# Fitting an antibody to a charged surface of HVA1

How does an antibody hold a surface crowded with charges? This site on HVA1, a putative primary metabolism protein from Cryptococcaceae, mixes lysine, arginine and acidic side chains with exposed backbone and some nonpolar residues. Water already suits the polar groups, so a binder that covers them must offer partners in return.

The target sequence: MSVQDKQGQNINVGDTVYTPYRGGKHEGQVADIVTTKEEAAEKGVKNPPKVLFTDQNNKDVAHNPGTLTDLDKQK

The starting antibody Fv: VH: EVQLVESGGGLVRPGRSLRLSCTVSGFTSSNLSISWVRQAPGKGLEWISFIKNLGGRETKEYAASVKGRFTISRDDSKNIAYLQMNSLKTEDTAVYYCTRLIFDGSEDHNSYTMDVWGQGTTVTVSS VL: DIQMTQSPSSLSASVGDRVTITCRTSQDVYDNLAWYQQKPGKAPKLLIFDTSSLETGVPSRFSGSGSGTVFTLTISSLQPEDFAAYYCQQSYSDSYTFGQGTRLEIK

The two are predicted to dock like this:
């Protein structure tokens, strides 16, 4: 169930995560983490592992864990 | 083996109401995301509404042509989605499809697509 | 709403032909564009999502390309089962609009 951000830090539900995206960013609180094909199918998401969150513009996003920076795990 | 089956279509007079149902089988999830798409006779596809749910966060949207008249909802315990259609007009005559919205995300892609479709239910609004 | 315009509206082609269908959008949808196939009397079927990704089970003769406001669906060698209607659809905005469709008929 545990997945790591680009710096090797464990990502938890509720953490604030960030990544650059399309010349801007996706940033928001982790709503769910899917790591198996069964979990992905249940959540309607392709290709685990994925970290699911709602970005700063209220859009649904999913990103591979290793592309994210967990802002709650810095410092 | 995910299947969607629509029901509740029929013949109604203008100004009346109908409720369509979309029953999901084969695989069930409490976070089901569903869209309704209609097709008037001899015409193309028209997106009508969706209900998306990600981690308990529900979002509903409607096409301008039906906003204020149609309401999408779902009953997670039964894996059923509904489309309540009020104040029906003759231009609402169509085959109504329900579809599953599946989310595909990557570094470059984050979108919903309609990967499973029901067979459709016919609504005819005629005086 | 984002307007979606397909061209041509219809075309006739022979088995073995290479066919290209174009979808133009009224504003940038980035890569959030899908293509669907619909045979008479049947529900639509997803072919391509995110501009160029093939859905599972879709033959490799189908391909998609484009970005921004101009997108294409290509069938490299037309087969008898490919005669159908084709629709593009954007999912960038909160209104998942479809193109008007392209009818592909056997010559």
């Amino acid at each position: 169930m545990s997945v790591q951000d680009k710096q090797g830090q464990n990502i938890n539900v509720g953490d604030t995560v960030y990544t650059p995206y399309r010349g801007g960013k996706h940033e928001g609180q982790v709503a769910d983490i899917v790591t198996t094909k069964e979990e992905a199918a249940e959540k309607g998401v392709k290709n685990p592992p994925k970290v699911l969150f709602t970005d700063q513009n209220n859009k649904d996003v999913a990103h591979n864990p290793g592309t994210l920076t967990d802002l709650d795990k810095q410092k | 083996e995910v299947q969607l089956v629509e029901s509740g279509g029929g013949l109604v007079r203008p100004g009346r109401s109908l409720r369509l149902s979309c029953t999901v089988s084969g695989f069930t999830s409490s976070n089901l995301s569903i869209s309704w798409v209609r097709q008037a006779p001899g015409k193309g596809l028209e997106w009508i509404s969706f209900i998306k749910n990600l981690g308990g966060r529900e979002t509903k949207e409607y096409a301008a042509s039906v906003k204020g008249r149609f309401t999408i909802s779902r009953d997670d315990s039964k894996n059923i989605a509904y489309l309540q259609m009020n104040s029906l007009k003759t231009e609402d005559t169509a085959v109504y499809y329900c579809t599953r919205l599946i989310f595909d995300g990557s570094e470059d892609h984050n979108s919903y697509t309609m990967d499973v479709w029901g067979q459709g239910t016919t609504v005819t609004v005629s005086s | 709403d984002i307007q979606m315009t397909q061209s041509p509206s219809s075309l006739s082609a022979s088995v073995g032909d290479r066919v290209t269908i174009t979808c133009r959008t009224s504003q940038d949808v980035y890569d959030n564009l899908a293509w669907y196939q619909q045979k008479p009397g049947k529900a639509p079927k997803l072919l391509i999502f995110d501009t160029s990704s093939l859905e599972t089970g879709v033959p490799s003769r189908f391909s998609g390309s484009g970005s921004g406001t101009v997108f294409t669906l290509t069938i490299s060698s037309l087969q008898p089962e490919d005669f159908a209607a084709y629709y593009c659809q954007q999912s960038y905005s909160d209104s998942y609009t479809f193109g008007q469709g392209t009818r592909l008929e056997i010559k």

Every structure and outcome here is computed, and none is measured. Each design mutates the template, meaning the best design so far. Binder residues carry the label VH or VL, and all others belong to the target. Numbering runs sequentially along each chain and follows no antibody scheme.

## Design 1: VH Asn31

Could mutating VH asparagine 31 to leucine cost the binder some of its grip?

Result: No, the predicted grip stays about as before.

In CDR-H1, the asparagine only grazes target Lys43, whereas leucine rests against it. Elsewhere, VH Asp104 gains a hydrogen bond to Asn47 and VH Arg57 loses its packing against Thr54. These changes may offset each other, and the starting design remains the template.

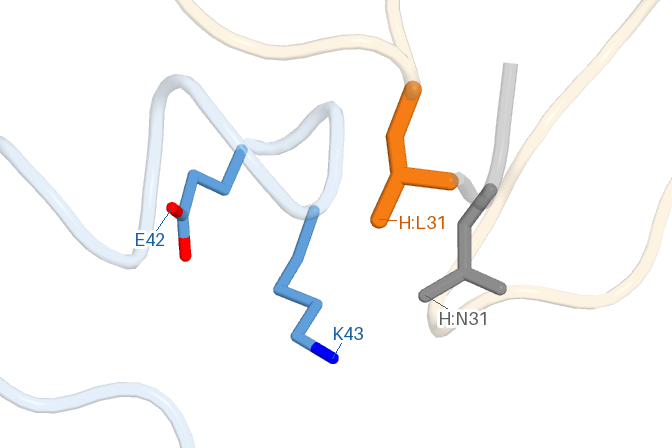
VH asparagine 31 (gray) to leucine (orange), with target Glu42 and Lys43 in blue. In every panel, a dashed line is a polar contact in that particular model; the text goes by what most predictions agree on, which may be fewer bonds.

## Design 2: VH Ile102

In your opinion, does VH isoleucine 102 to proline push affinity up or down?

Result: Down, by prediction.

This CDR-H3 isoleucine lies against target Gly44 and Lys46. The proline variant cannot be placed reliably, so its contacts are unknown. Proline restricts the backbone and may distort neighbouring VH Phe103, whose main chain hydrogen-bonds to those same residues. Isoleucine stays.

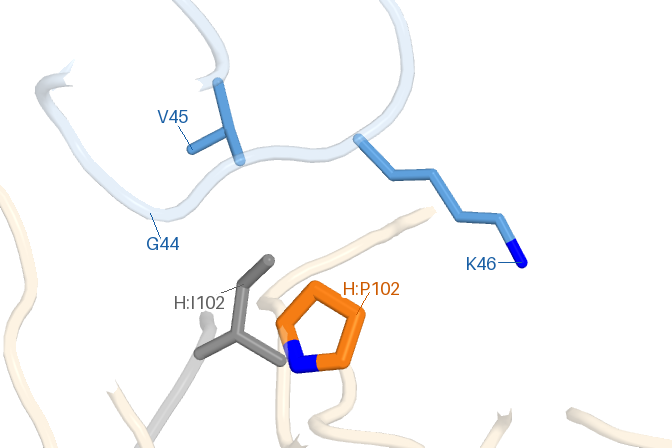
VH isoleucine 102 to proline, beside target Gly44, Val45 and Lys46.

## Design 3: VH Ser29

True or false: VH serine 29 to methionine makes a weaker binder?

Result: False; its predicted binding barely shifts.

The CDR-H1 serine touches target Glu42 and hydrogen-bonds to its backbone, while methionine finds no lasting partner. That bond seems to be worth little, perhaps because water readily replaces it. The template is unchanged.

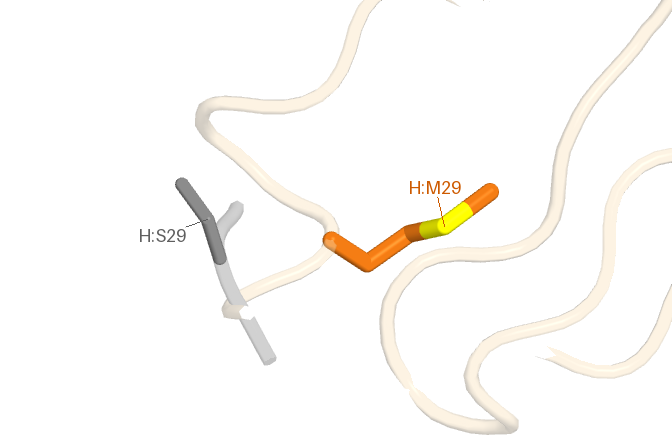
VH serine 29 to methionine, with the old binder laid onto the new pose and no target residue near enough to draw.

## Design 4: VH Leu54

Suppose someone mutates VH leucine 54 to lysine. Is that an upgrade for binding?

Result: No, a predicted downgrade.

From CDR-H2, leucine leans on target Leu52 and Asp60. Lysine might seem a natural partner for the aspartate, but the variant has no dependable pose. Placing a charge against nonpolar Leu52 plausibly costs more than any salt bridge repays, and the mutation is dropped.

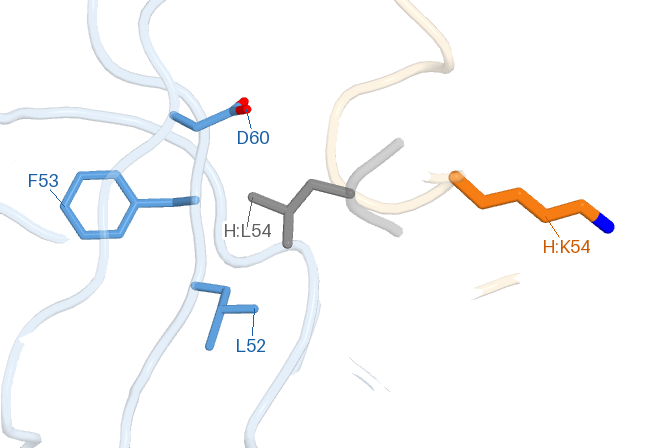
VH leucine 54 to lysine, laid onto the earlier design's pose near target Leu52, Phe53 and Asp60.

## Design 5: VH Tyr112

Would ordering VH tyrosine 112 to arginine give you a better binder than you have now?

Result: No, it is predicted to be worse.

The CDR-H3 tyrosine hydrogen-bonds to target Asp60. Arginine could in principle pair with that acid, but the modelled complex is too uncertain to show whether it does. The ring's shape and reach may matter more than opposite charge. Tyrosine is kept.

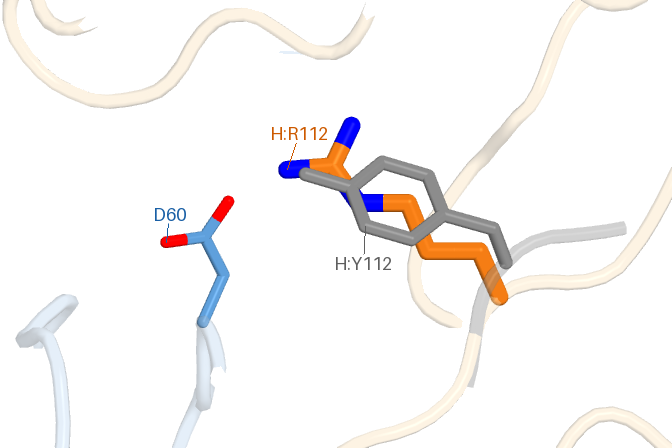
VH tyrosine 112 to arginine, with target Asp60.

## Design 6: VH Leu54

Would the VH leucine 54 to asparagine variant be preferred over the template?

Result: No, the template is expected to bind better.

Asparagine is close to leucine in size, but polar, and no trustworthy pose emerges to replace the packing against Leu52 and Asp60. Taken with lysine, this suggests that the position needs a nonpolar surface. The template stands.

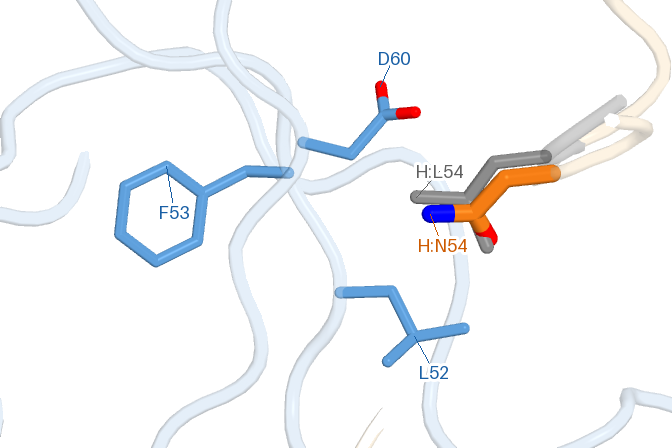
VH leucine 54 to asparagine, near target Leu52, Phe53 and Asp60.

## Design 7: VH Ser106

Could VH serine 106 to aspartate loosen the binder's grip?

Result: No, the predicted grip tightens greatly.

The CDR-H3 serine brushes target Tyr21, Ala62 and His63. Aspartate keeps these light contacts and also approaches Lys50 and Asn64, while VH Arg57 gains a hydrogen bond to the Asn58 backbone. Attraction to the positive Lys50 may help, although no salt bridge appears and the contacts do not fully explain so large a gain. This design becomes the template.

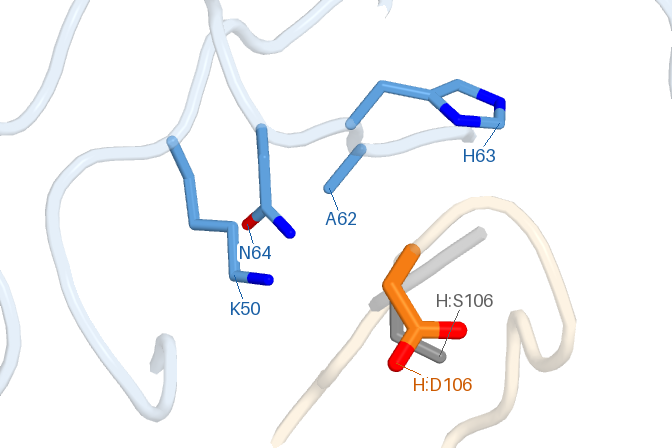
VH serine 106 to aspartate, among target Lys50, Ala62, His63 and Asn64.

## Design 8: VH Phe103 and Asp106

What is your view: do VH phenylalanine 103 to leucine and VH aspartate 106 to phenylalanine together move affinity up or down?

Result: Predicted affinity goes far down.

VH Leu103 preserves the backbone bonds to Gly44 and Lys46 and the packing along Asp60, Val61 and Ala62, and adds Val45. VH Phe106 makes no persistent contact. VH Asp115 gains a salt bridge to Lys46, but hydrogen bonds vanish from VH Arg57 to Asn58, VH Asn110 to Tyr21 and VL Asn32 to Arg22. Replacing the aspartate looks the likelier cause, though this design alone cannot separate the mutations. The pair is discarded.

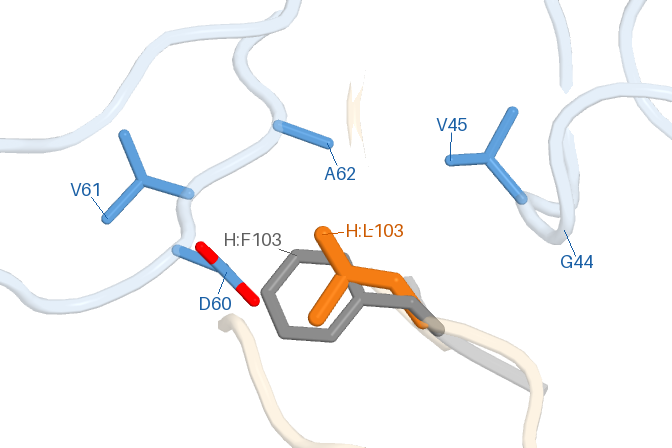
VH phenylalanine 103 to leucine, with target Gly44, Val45, Asp60, Val61 and Ala62.

## Design 9: VH Asp104 and VL Tyr92

True or false: VH aspartate 104 to alanine, with VL tyrosine 92 to leucine, weakens binding?

Result: True, predicted binding becomes much weaker.

In the template, the CDR-H3 aspartate sits against target Lys46, and the CDR-L3 tyrosine just reaches Arg22. Removing an acid beside a lysine could hurt, but with paired mutations and no reliable pose the cause stays open. Neither is carried forward.

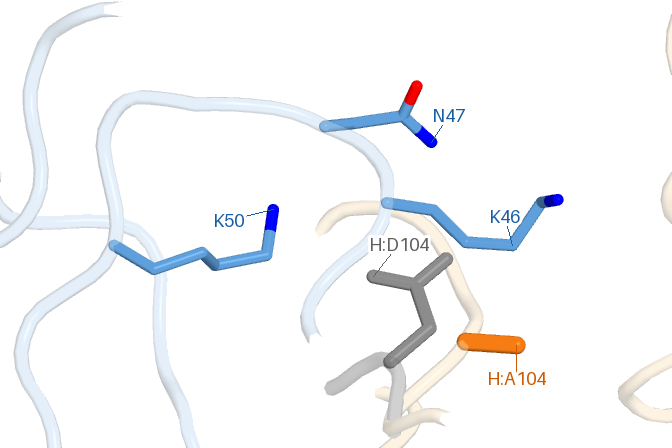
VH aspartate 104 to alanine, near target Lys46, Asn47 and Lys50.

## Design 10: VH Phe103

Suppose VH phenylalanine 103 to leucine is made alone. Would that be an upgrade?

Result: Yes, a predicted upgrade.

Like phenylalanine, leucine bonds through its backbone to Gly44 and Lys46 and lies along Asp60, Val61 and Ala62. The gains come nearby: VH Gly105 forms a main-chain hydrogen bond with Ala62, VH Asp104 settles against Asn47, and VH Asn110 against Tyr21. The smaller side chain may let the loop seat more closely. This is the new template, and it points to VH Phe106 as the problem in design 8.

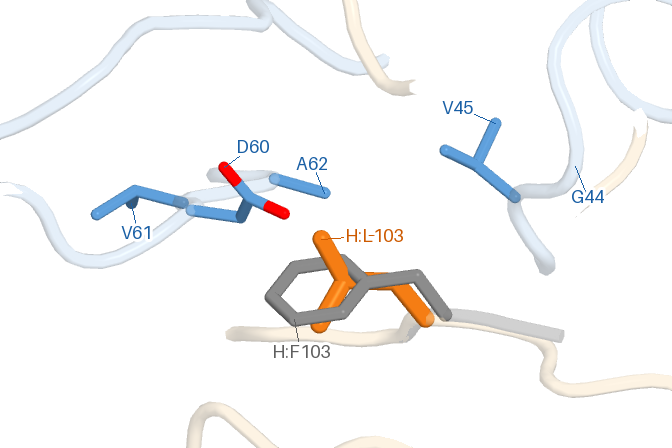
VH phenylalanine 103 to leucine, beside target Gly44, Val45, Asp60, Val61 and Ala62.

## Design 11: VL Tyr92

Would ordering VL tyrosine 92 to arginine get you a better binder?

Result: No, a far worse one is predicted.

Tyrosine lightly touches target Arg22 and Lys59, and arginine just as lightly touches Tyr21 and Lys59. VL Asn32 loses its hydrogen bond to Arg22, and VH Asn110 its packing against Tyr21. A positive charge may be unwelcome near these basic target residues, or the ring may brace neighbouring loops. Tyrosine stays.

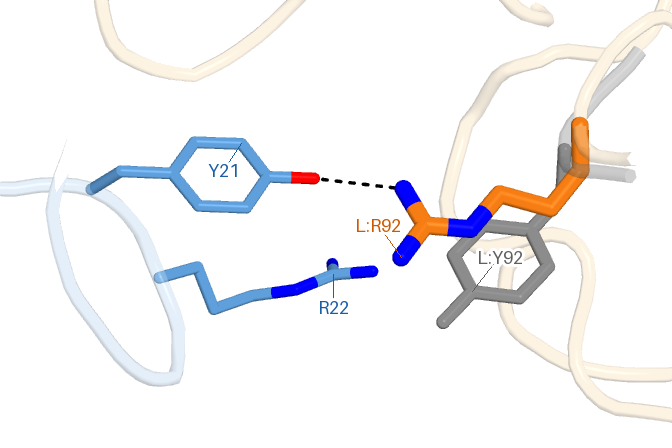
VL tyrosine 92 to arginine, with target Tyr21 and Arg22.

## Design 12: VH Leu32 and Asp104

Would a variant combining VH leucine 32 to tyrosine and VH aspartate 104 to phenylalanine be preferred for engaging the target?

Result: No, the template is predicted to bind far better.

In CDR-H1, leucine skims Ala41, Glu42 and Gly44, while tyrosine holds no stable contact. VH Phe104 still meets Lys46 but lacks the aspartate's hydrogen bond to Asn47 and salt bridge to Lys50. The VH Gly105 bond to Ala62 and the VL Asp31 salt bridge to Arg22 also go. New contacts from VH Asp108 to Arg22 and VL Phe49 to Lys46 apparently fail to compensate. Either mutation could contribute, and both are dropped.

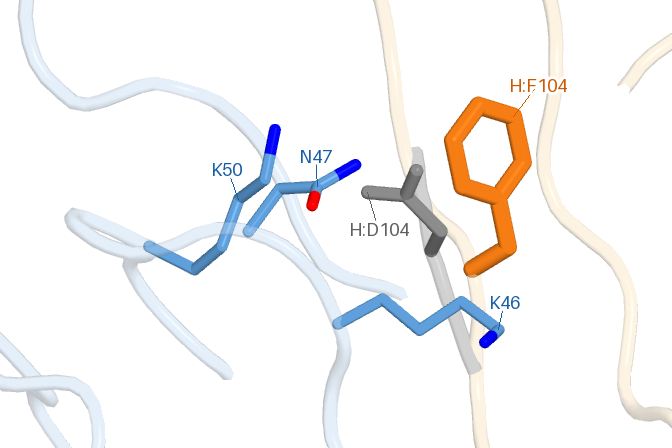
VH aspartate 104 to phenylalanine, beside target Lys46, Asn47 and Lys50.

## Design 13: VH Leu103 and Gly105

Could VH leucine 103 to isoleucine, together with VH glycine 105 to serine, cost the binder some grip?

Result: Yes, the predicted grip loosens sharply.

Both template residues hydrogen-bond through their backbones, the leucine to Gly44 and Lys46 and the glycine to Lys50 and Ala62. Isoleucine branches close to the main chain, and serine adds a side chain where there is none. Either might crowd this stretch, but there is no credible pose to check. The template is retained.

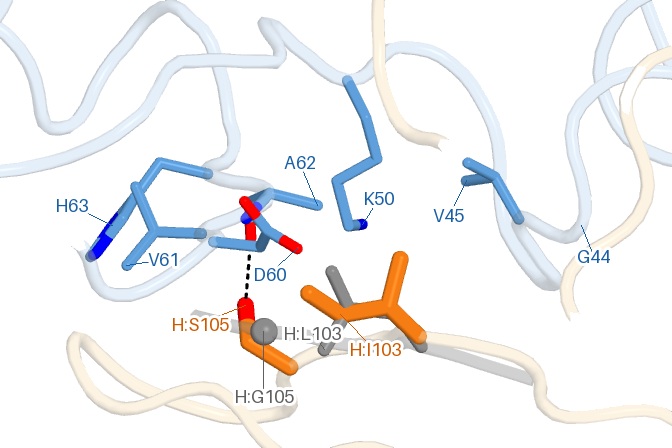
VH leucine 103 to isoleucine and VH glycine 105 to serine, with target Gly44, Val45, Lys50 and Asp60 through His63.

## Design 14: VH Asp104

Which way do you think VH aspartate 104 to glycine pushes affinity?

Result: Far down, as computed.

Glycine gives up the aspartate's contacts with Lys46, Asn47 and Lys50. Backbone bonds from VH Leu103 to Lys46 and VH Gly105 to Ala62 disappear too, as does the VH Arg57 bond to Asn58. Added packing by VH Phe27 and VH Leu54 does not make up the loss. The aspartate seems both to match the local charge and to steady the loop, which also fits the alanine and phenylalanine designs. It stays.

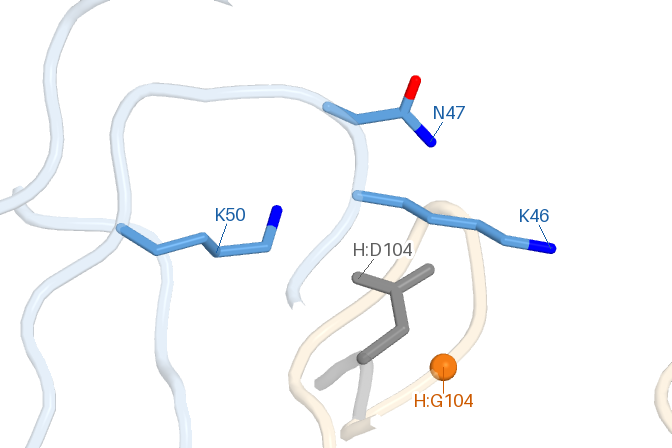
VH aspartate 104 to glycine, with target Lys46, Asn47 and Lys50.

## Design 15: VH Leu54 and VL Asn32

True or false: VH leucine 54 to phenylalanine, with VL asparagine 32 to aspartate, makes a weaker binder?

Result: False, it is predicted to be stronger.

Phenylalanine keeps leucine's contacts with Leu52 and Asp60 and extends to Phe53 and Val61, consistent with a nonpolar preference here. In CDR-L1, aspartate turns a hydrogen bond with Arg22 into a salt bridge, although VL Asp31 loses its own bridge to that arginine. VH Phe27 also gains packing against Ala41. Neither mutation can take the credit alone, and both enter the template.

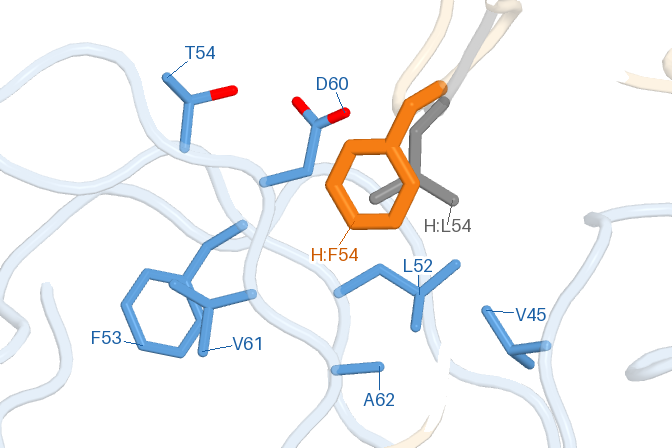
VH leucine 54 to phenylalanine, among target residues including Leu52, Phe53, Asp60 and Val61.

## Design 16: VH His109

Suppose someone mutates VH histidine 109 to isoleucine. Is binding upgraded?

Result: No, a large downgrade is predicted.

At this CDR-H3 position, either side chain only grazes target Tyr21, so direct contacts do not explain the drop. Hydrogen bonds from VH Ser29 to Glu42 and VH Asn110 to Tyr21 are lost, along with VH Asp104 packing against Asn47. Meanwhile VH Leu103 reaches Val45 and VH Glu107 bonds to His63. Such scattered changes suggest an altered loop shape. Histidine is kept.

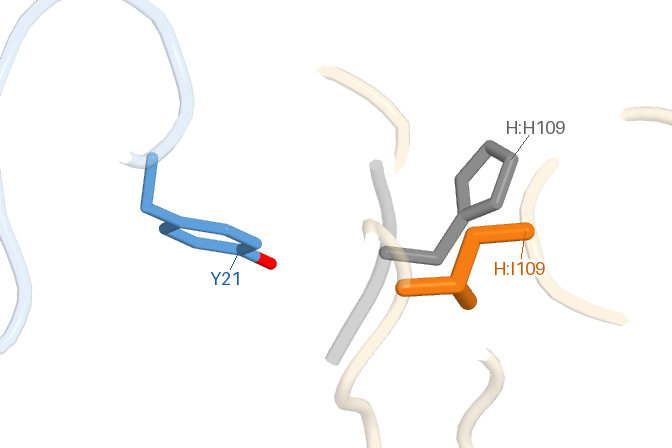
VH histidine 109 to isoleucine, next to target Tyr21.

## What this target wants from a binder

The best overall is design 15, which is predicted to bind far better than the start and has a confidently modelled interface. It carries VH leucine 54 to phenylalanine, VH phenylalanine 103 to leucine, VH serine 106 to aspartate and VL asparagine 32 to aspartate.

Its sequence: VH: EVQLVESGGGLVRPGRSLRLSCTVSGFTSSNLSISWVRQAPGKGLEWISFIKNFGGRETKEYAASVKGRFTISRDDSKNIAYLQMNSLKTEDTAVYYCTRLILDGDEDHNSYTMDVWGQGTTVTVSS VL: DIQMTQSPSSLSASVGDRVTITCRTSQDVYDDLAWYQQKPGKAPKLLIFDTSSLETGVPSRFSGSGSGTVFTLTISSLQPEDFAAYYCQQSYSDSYTFGQGTRLEIK

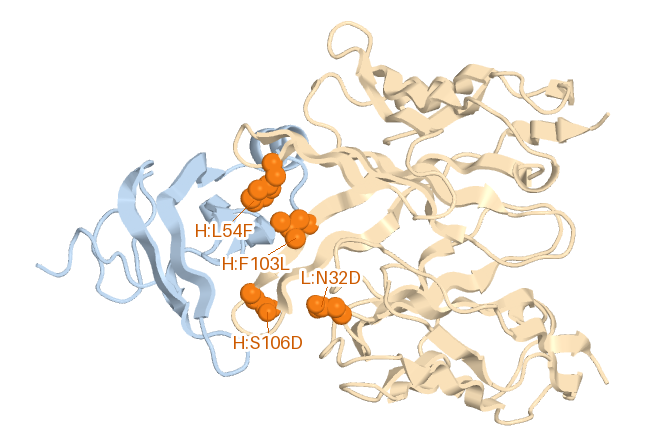
The whole final complex, with the target pale blue, the binder pale orange and side chains that differ from the start as orange spheres.

The predictions favor an interface built on CDR-H3. VH Ile102 and VH Leu103 supply aliphatic packing, while the backbones of VH Leu103 and VH Gly105 pair with the target's main chain. Acids are favored at VH 104 and 106, near Lys50. VH Asn110 and VH Tyr112 add hydrogen bonds along the strand that carries Asp60.

Around that core, the favored design has a large nonpolar side chain at VH 54 over Leu52, Phe53 and Val61. Its light chain meets basic residues with acids, VL Asp32 at Arg22 and VL Glu55 at Lys46. VH 29 and 31 tolerate the mutations tried.

The predictions argue against polar side chains at VH 54, arginine at VH 112 or VL 92, and losing the acids at VH 104 and 106. They also disfavor proline at VH 102 and, less certainly, extra bulk near the backbone at VH 103 and 105. Finally, they favor keeping VH His109 and VL Tyr92, which hardly touch the target yet appear to support the residues that do.